Mutations in a nanobody designed against TsaE

The target is the tRNA threonylcarbamoyladenosine biosynthesis protein TsaE from Sphingorhabdus: MIVRTEAEMERLGFDLAGRVGPGQLVTLSGPLGAGKTVLSRAILRALGFDGDVSSPTYAIIHEYDEPAMRMPVVHADLYRLKAPGELYELGLFDDQASLKLVEWPEMGGQALLRVDVAITITPLADGSREVTINEKGM

The starting binder is a 118-residue nanobody: QVQLQESGGGLVQAGGSLRLSCAASAAISDFFTVGWYRQAPGKERAAAAAARSNGYTVAADSVKGRFTISRDNAKNTVYLQMNSLKPEDTAVYYCAAGRYGGYDWDYWGQGTQVTVSS

Folding the sequences together gives this model.
């Protein structure tokens, strides 16, 4: 699908939040500036988080659980991950009930074999984005 | 169709305790999250506490340490133990339940009034 604005990316994130559940692994692939964090933020806000959402690029992992949220969420950015083994030490999978939103999933190696929703965002020459969404069983 | 019915509300003096119950007409084990919302006079409805099916609980800062949510899957009942009650806890309390997917709360109770007198 073609997404032309940040507002359209936010609407897509809202729609995706209606189709995700606890414990699922959602991956977001694409180059820097493609809109991965915009989409992740939109999903988090739809699930009931109303605070500030910043990129977890340097922290690697941010955790979100509040009483208004339908499920806890772990938002991870693996860009600075030194080795896939670090995922276990960072506790990405410690809370099996959390929804995982993982940017730069290719850095996670075999630790990320069981993906429920795979999202790829490709910038186009006109400034729009091509977004591909592969859901479990595709 | 699932029905949620709250009970246990009433009038209590500040510093007192109440235990709210929310009986479900179907198995609450089908819900990942069950929770309690409250609406004080002139305020928007706000989440007070939630319980996840894995046993984790979370509470709003305003009630942490005073309110404890629990779920009893065998009795299909959600509880809210409210201790050290304050006049600002005066509100209609609603039980809510969400299935395993999405962001919408699928079911809501009718509400029970809690009034805390000074």
């Amino acid at each position: 699908m073609i997404v032309r604005t940040e507002a359209e990316m936010e609407r897509l994130g809202f729609d995706l939040a209606g189709r995700v559940g606890p414990g699922q692994l959602v991956t977001l692939s694409g180059p820097l500036g493609a809109g991965k964090t915009v989409l992740s933020r939109a999903i988090l806000r739809a699930l009931g988080f109303d605070g500030d959402v910043s990129s977890p690029t340097y922290a690697i992992i941010h955790e979100y659980d509040e009483p208004a949220m339908r499920m806890p969420v772990v938002h991870a950015d693996l860009y600075r991950l030194k080795a896939p083994g670090e995922l276990y030490e960072l506790g990405l999978f410690d809370d099996q009930a959390s929804l995982k939103l993982v940017e730069w999933p290719e850095m996670g190696g075999q630790a990320l074999l069981r993906v429920d929703v795979a999202i790829t965002i490709t910038p186009l020459a006109d400034g729009s984005r091509e977004v591909t969404i592969n859901e479990k069983g595709m | 169709q699932v029905q949620l019915q709250e009970s246990g509300g009433g009038l209590v003096q500040a510093g007192g305790s109440l235990r709210l119950s929310c009986a479900a007409s179907a198995a609450i084990s089908d819900f990942f999250t069950v929770g309690w919302y409250r609406q004080a006079p002139g305020k928007e409805r706000a989440a007070a506490a939630a319980a996840r099916s894995n046993g984790y609980t979370v509470a709003a800062d305003s009630v942490k340490g005073r309110f404890t949510i629990s779920r009893d899957n065998a009795k299909n009942t959600v509880y809210l133990q409210m201790n050290s009650l304050k006049p600002e806890d005066t509100a209609v309390y609603y039980c809510a339940a969400g299935r395993y997917g999405g962001y919408d709360w699928d079911y809501w109770g009718q509400g029970t009034q809690v009034t805390v007198s000074s």

Residues are numbered sequentially along each chain, without an antibody numbering scheme. The site on the target combines a helical patch (Phe14, Asp15, Ala17, Gly18, Ala46 and Leu47) with loop residues Val20 to Pro22, Asp65 to Pro72, Asp95 and Ala97. The binder's CDR2 lies along the loop that begins at Asp65, CDR1 sits against Pro22, Met71 and Pro72, and CDR3 runs past Arg70 to the helices.

All structures and binding effects described here are computed, and none is a laboratory measurement. Each round mutates the best binder so far, called the reference, and is compared with it.

Round 1 changes Val58 to Pro, Tyr100 to Asp and Gly101 to Thr. This variant is predicted to bind more strongly than the starting design and becomes the reference. In CDR2, Pro58 covers the same target residues as valine did, Asp65, Glu66 and Pro67, with a more rigid backbone. In CDR3, Asp100 gives up the tyrosine's packing on target Pro22 and only grazes the surface, while Thr101 rests against target Val20. The backbone hydrogen bond to target Arg70 shifts from binder position 101 to Gly102, and binder Tyr56 gains a hydrogen bond to target Asp95 and contact with Pro72. The gain cannot be assigned to any one mutation.

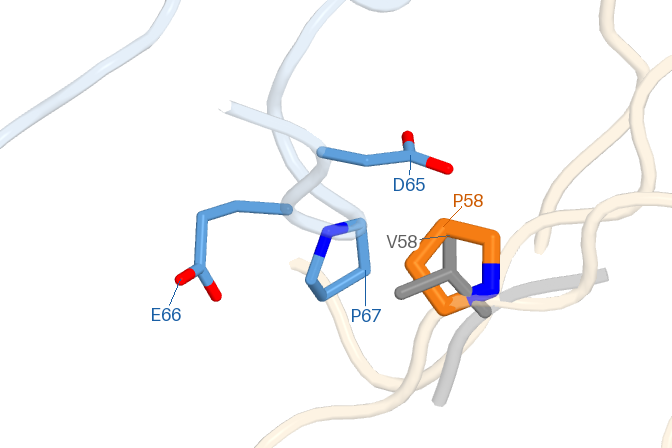
Val58 to Pro beside target Asp65, Glu66 and Pro67, with the old side chain in gray, the new one in orange and target residues in blue. Throughout, dashed lines are the polar contacts of just the one model drawn; the text follows the consensus of the predictions, so the two can differ.

Round 2 changes Tyr103 to Phe, in CDR3. Set against the reference, the variant is a weaker binder in the prediction and is dropped. Both rings lie on target Ala17, Gly18, Ala46 and Leu47, and phenylalanine also reaches Phe14, so lost packing does not explain the result. Only the hydroxyl is removed, which suggests that a polar group is useful here, although the tyrosine shows no hydrogen bond to the target.

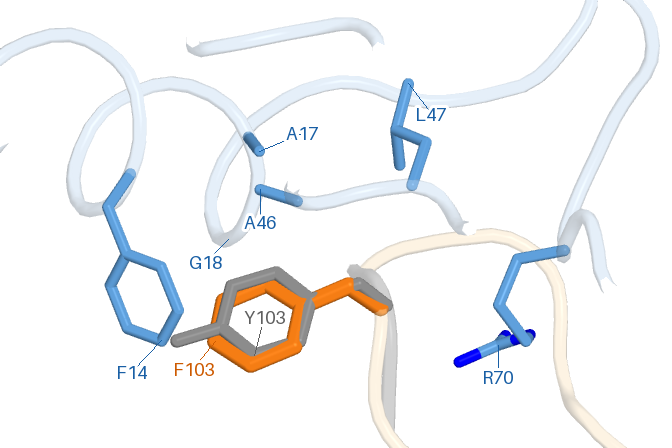
Tyr103 to Phe among target Phe14, Ala17, Gly18, Ala46, Leu47 and Arg70.

Round 3 changes Asp100 to Tyr, Gly102 to Leu and Tyr103 to Trp. The computed outcome is a large loss of binding, and the reference stands. The variant has no reliable placement on the target, so only the old contacts offer clues. The backbone of binder Gly102 hydrogen-bonds to target Val20 and Arg70, an approach that may leave no room for leucine. Tryptophan could also crowd the helical patch. Tyr100 is a less likely cause, since the starting design accommodates it.

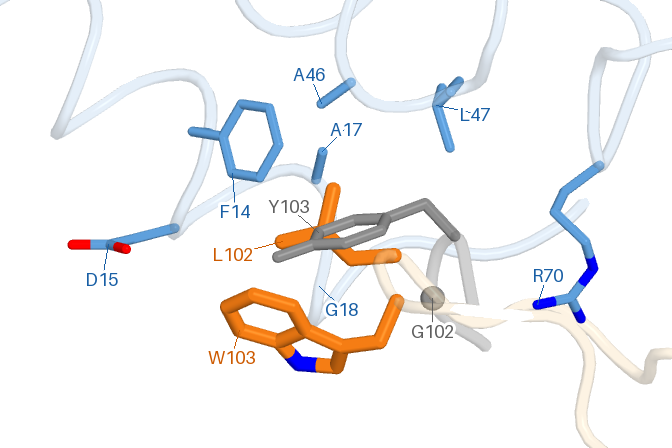
Tyr103 to Trp and Gly102 to Leu, overlaid on the reference pose near target Phe14, Ala17, Gly18 and Arg70.

Round 4 changes Arg99 to Asp and Gly102 to Val. Predicted affinity falls far below that of the reference, which is kept. No dependable complex emerges. Binder Arg99 bonds to target Arg70 through its backbone, which aspartate could also do, but the charge reversal may disturb CDR3. Branched valine could obstruct the close approach of Gly102, as proposed for leucine, though neither is tested alone.

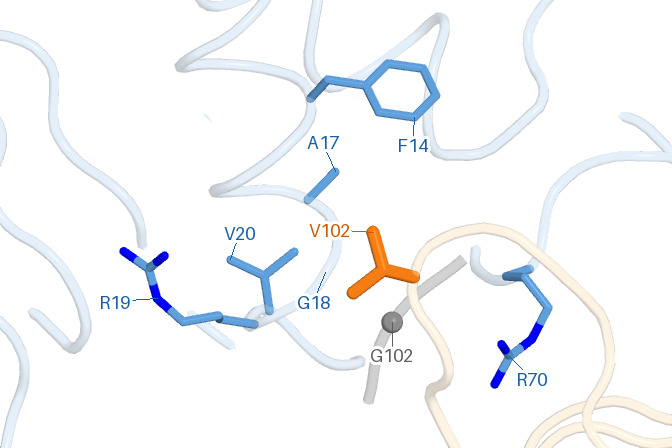
Gly102 to Val, overlaid on the reference pose near target Gly18, Arg19, Val20 and Arg70.

Round 5 changes Tyr56 to Asn and Thr101 to Ser. The variant is expected to bind about as well as the reference and is not adopted. Asn56 keeps the hydrogen bond to target Asp95 and adds one to Asp65, but loses the ring's packing on Pro72 and Asp95. Ser101 trades contact with target Val20 for a backbone hydrogen bond to Arg70. The polar gains may roughly offset the lost packing.

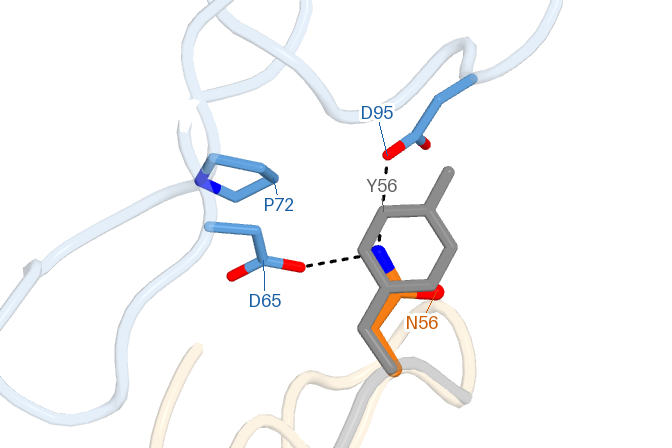
Tyr56 to Asn beside target Asp65, Pro72 and Asp95.

Round 6 changes Ala50 to Glu, in CDR2. The modelled variant is a much weaker binder and is discarded. The alanine's methyl group sits against target Pro67, and with glutamate the binder finds no convincing position. This mutation alone is responsible, probably because it forces a long, charged side chain into a tight nonpolar contact near the target's acidic Glu66.

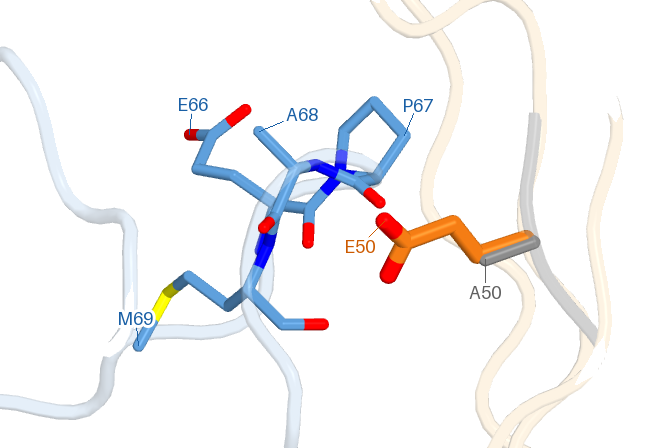
Ala50 to Glu, overlaid on the reference pose beside target Glu66, Pro67, Ala68 and Met69.

Round 7 changes Phe32 to Tyr, Gly98 to Ser and Tyr103 to Phe. The predicted outcome is a severe loss of binding, leaving the reference in place. The variant's placement is uncertain. In CDR1, Phe32 occupies a nonpolar patch formed by target Pro22, Met71, Pro72 and Ala97, where an added hydroxyl may lack a partner. Binder Gly98 only brushes target Arg70. Phe103 is already unfavorable alone, but the larger drop suggests that the other mutations contribute.

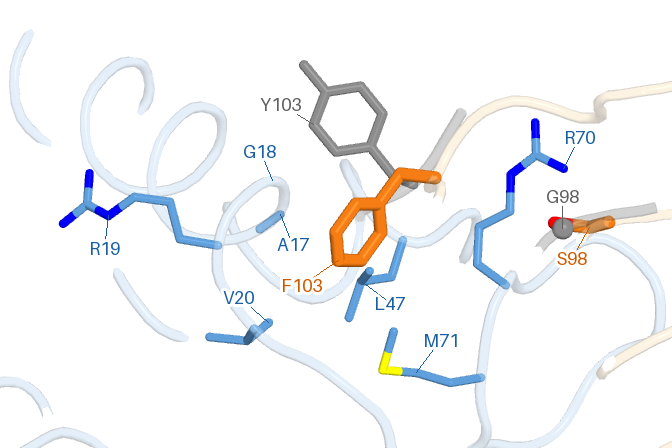
Tyr103 to Phe and Gly98 to Ser near target Ala17, Gly18, Leu47, Arg70 and Met71.

Round 8 changes Tyr103 to His. Computed affinity increases, and the variant becomes the reference. Histidine keeps the packing on target Ala17, Gly18, Ala46 and Leu47, extends it to Phe14, and hydrogen-bonds to the Phe14 backbone. Binder Trp105 also gains contact with target Met69. Phenylalanine touches the same residues as histidine yet fares worse than tyrosine, so the advantage probably comes from a compact ring that can both pack and form hydrogen bonds.

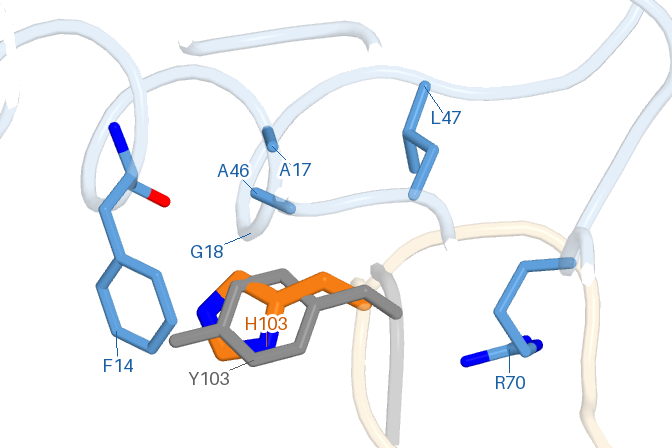
Tyr103 to His among target Phe14, Ala17, Gly18, Ala46, Leu47 and Arg70.

Round 9 changes Tyr56 to His and Gly98 to Tyr. The variant is predicted to be a stronger binder, and both mutations pass into the new reference. His56 hydrogen-bonds to target Asp65 in place of the tyrosine's contacts with Pro72 and Asp95. Tyr98 lays a ring against target Arg70 and Met71, where glycine offered almost no surface.

The rest of CDR3 adjusts. Binder Gly102 moves its backbone bond from target Val20 to Gly18, while His103 bonds to the Gly18 backbone and, through its own backbone, to Arg70. Binder Arg99 loses its bond to Arg70, and Thr101 no longer packs on Val20. The added ring and the reseated loop could explain the gain, but the two mutations are not tested separately.

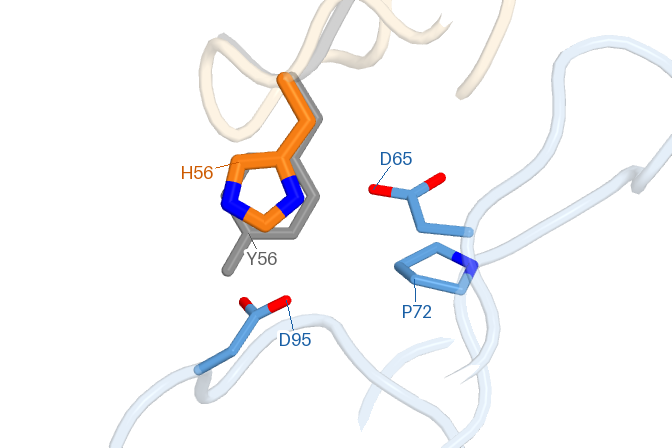
Tyr56 to His beside target Asp65, Pro72 and Asp95.

Round 10 changes Asp100 to Arg, Thr101 to Ser and Asp104 to Pro. Against the reference, the variant is a weaker binder in the model and is set aside. All three original residues touch the target only lightly. Arg100 now packs on target Pro22, while Ser101 and Pro104 make no lasting contact. Binder Trp105 gains target Ala17 and Gly18, but Tyr98 loses Met71, and His103 loses both its packing and its hydrogen bond at Phe14. These peripheral positions thus appear to help hold their neighbors in place.

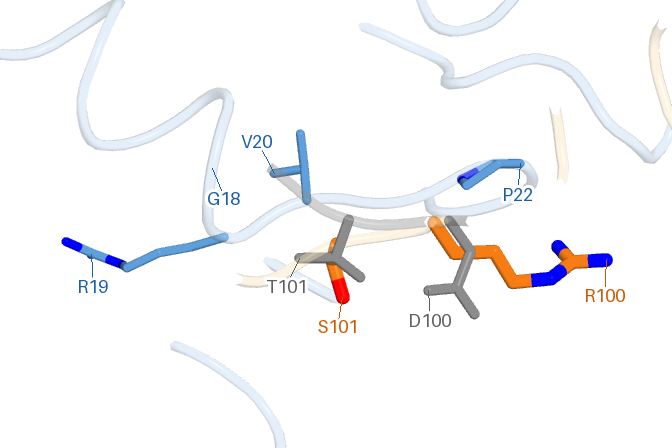
Asp100 to Arg and Thr101 to Ser near target Gly18, Arg19, Val20 and Pro22.

Round 11 changes Ala50 to Asp, Arg52 to Tyr and Thr101 to Ser. The computed outcome is a large loss of binding, and the reference is unchanged. No credible arrangement of the pair results. Binder Arg52 forms a salt bridge with target Asp65, hydrogen-bonds to the backbone of Glu66, Met69 and Arg70, and packs on Met71 and Pro72. Neutral tyrosine cannot reproduce that network. Asp50 also puts an acid against target Pro67, as in round 6, so either mutation could be enough.

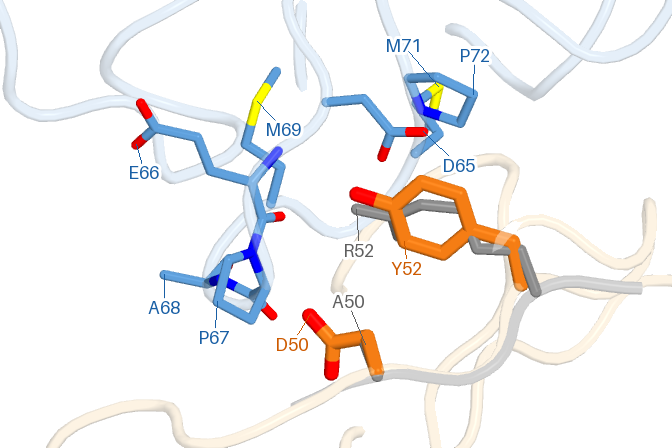
Arg52 to Tyr and Ala50 to Asp, overlaid on the reference pose near target Asp65, Glu66, Pro67 and Met69.

Round 12 changes Phe32 to Gly, Thr33 to Asp and Asn54 to Asp. Expected affinity drops steeply, and the variant is not kept. It has no well-defined binding position. Glycine removes the ring from the patch around target Pro22 and Pro72. Binder Thr33 hydrogen-bonds to the backbone of target Arg70, and Asn54 to target Asp95. Aspartate is a poor hydrogen-bond donor, and at position 54 it would face a like charge. All three are plausible causes.

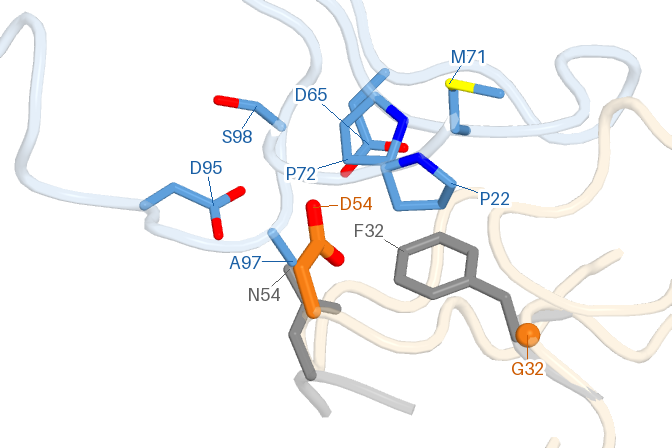
Phe32 to Gly and Asn54 to Asp, overlaid on the reference pose near target Pro22, Pro72, Asp95 and Ala97.

Round 13 changes Phe32 to Asn, His56 to Lys and Pro58 to Glu. The variant is predicted to bind far more weakly, so the reference remains. Its position on the target is unresolved. Asparagine is small and polar for the patch that Phe32 covers, and Glu58 would lie against the target's acidic Asp65 and Glu66. Lys56 could in principle pair with Asp65, but its own effect is unknown.

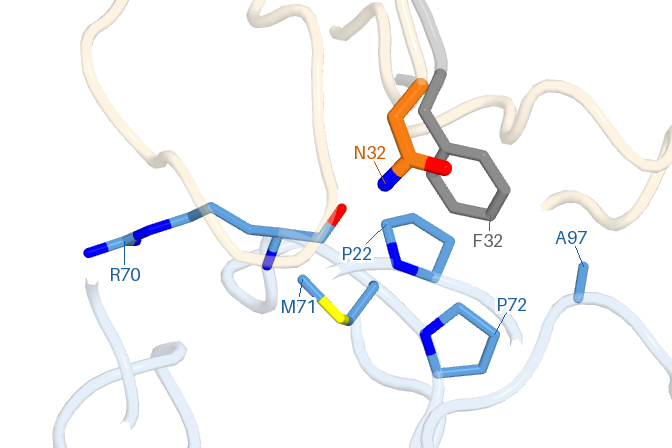
Phe32 to Asn, overlaid on the reference pose near target Pro22, Arg70, Met71, Pro72 and Ala97.

Round 14 changes Arg52 to Leu and Tyr98 to Trp. The modelled variant is much weaker than the reference and is dropped. Again there is no trustworthy complex. Leucine can supply neither the salt bridge to target Asp65 nor the hydrogen bonds to the loop backbone, which is the likelier cause. The larger Trp98 may also fit poorly against target Arg70 and Met71.

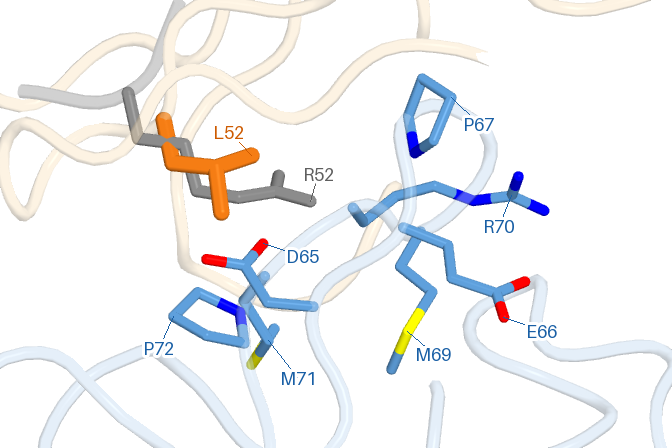
Arg52 to Leu, overlaid on the reference pose near target Asp65, Glu66, Met69, Arg70 and Pro72.

Round 15 changes Phe32 to Met, Arg52 to Val and Asn54 to Glu. The predicted outcome is a major loss of binding, and the reference is retained. The variant cannot be placed with confidence. Valine removes the polar network of Arg52, Glu54 brings a negative charge next to target Asp95, and methionine replaces the flat Phe32 ring with a flexible chain. Their separate costs are unknown.

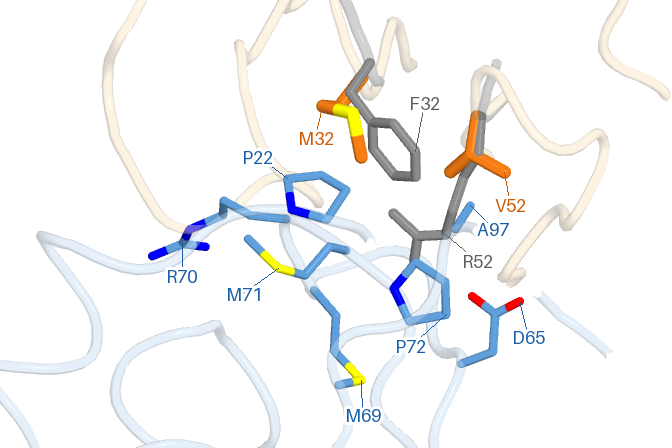
Arg52 to Val and Phe32 to Met, overlaid on the reference pose near target Pro22, Asp65, Met71 and Pro72.

The best design overall comes from round 9. It carries His56, Pro58, Tyr98, Asp100, Thr101 and His103, has a confidently modelled interface, and is predicted to bind far better than the starting design.

Its sequence is: QVQLQESGGGLVQAGGSLRLSCAASAAISDFFTVGWYRQAPGKERAAAAAARSNGHTPAADSVKGRFTISRDNAKNTVYLQMNSLKPEDTAVYYCAAYRDTGHDWDYWGQGTQVTVSS

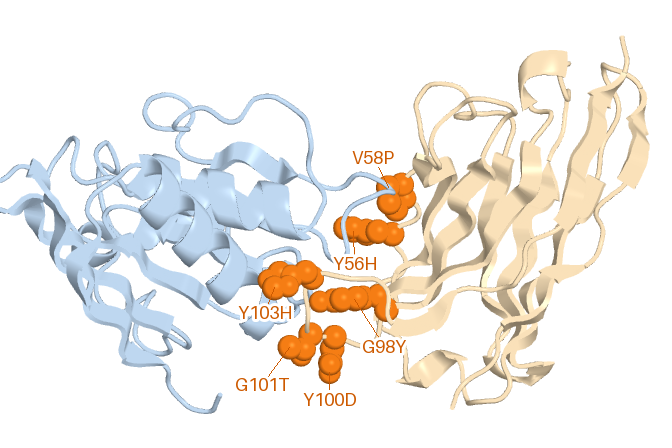
The final complex, with the target in pale blue, the binder in pale orange and side chains that differ from the start as orange spheres.

The predictions favor a binder that holds the target's Asp65 to Pro72 loop while CDR3 reaches the helical patch. Binder Arg52 supplies positive charge and hydrogen-bond donors to that loop, and Phe32 supplies a nonpolar ring for the patch around target Pro22 and Pro72. Thr33, Asn54 and His56 offer polar groups to the target's Arg70 backbone, Asp95 and Asp65, respectively. Small Ala50 and compact Pro58 sit against target Pro67. In CDR3, the favored arrangement has tyrosine at 98 against target Arg70 and Met71, glycine at 102 for a close backbone approach, and a small polar ring, histidine, at 103 beside target Phe14 and Gly18.

The predictions disfavor glutamate at binder position 50 and phenylalanine at 103, each shown by a single mutation. On the less direct evidence of combined mutations, they also argue against replacing Phe32, Arg52 or Gly102, placing acids at 54 or 58 opposite the target's own acids, and remodelling the CDR3 residues that may support His103.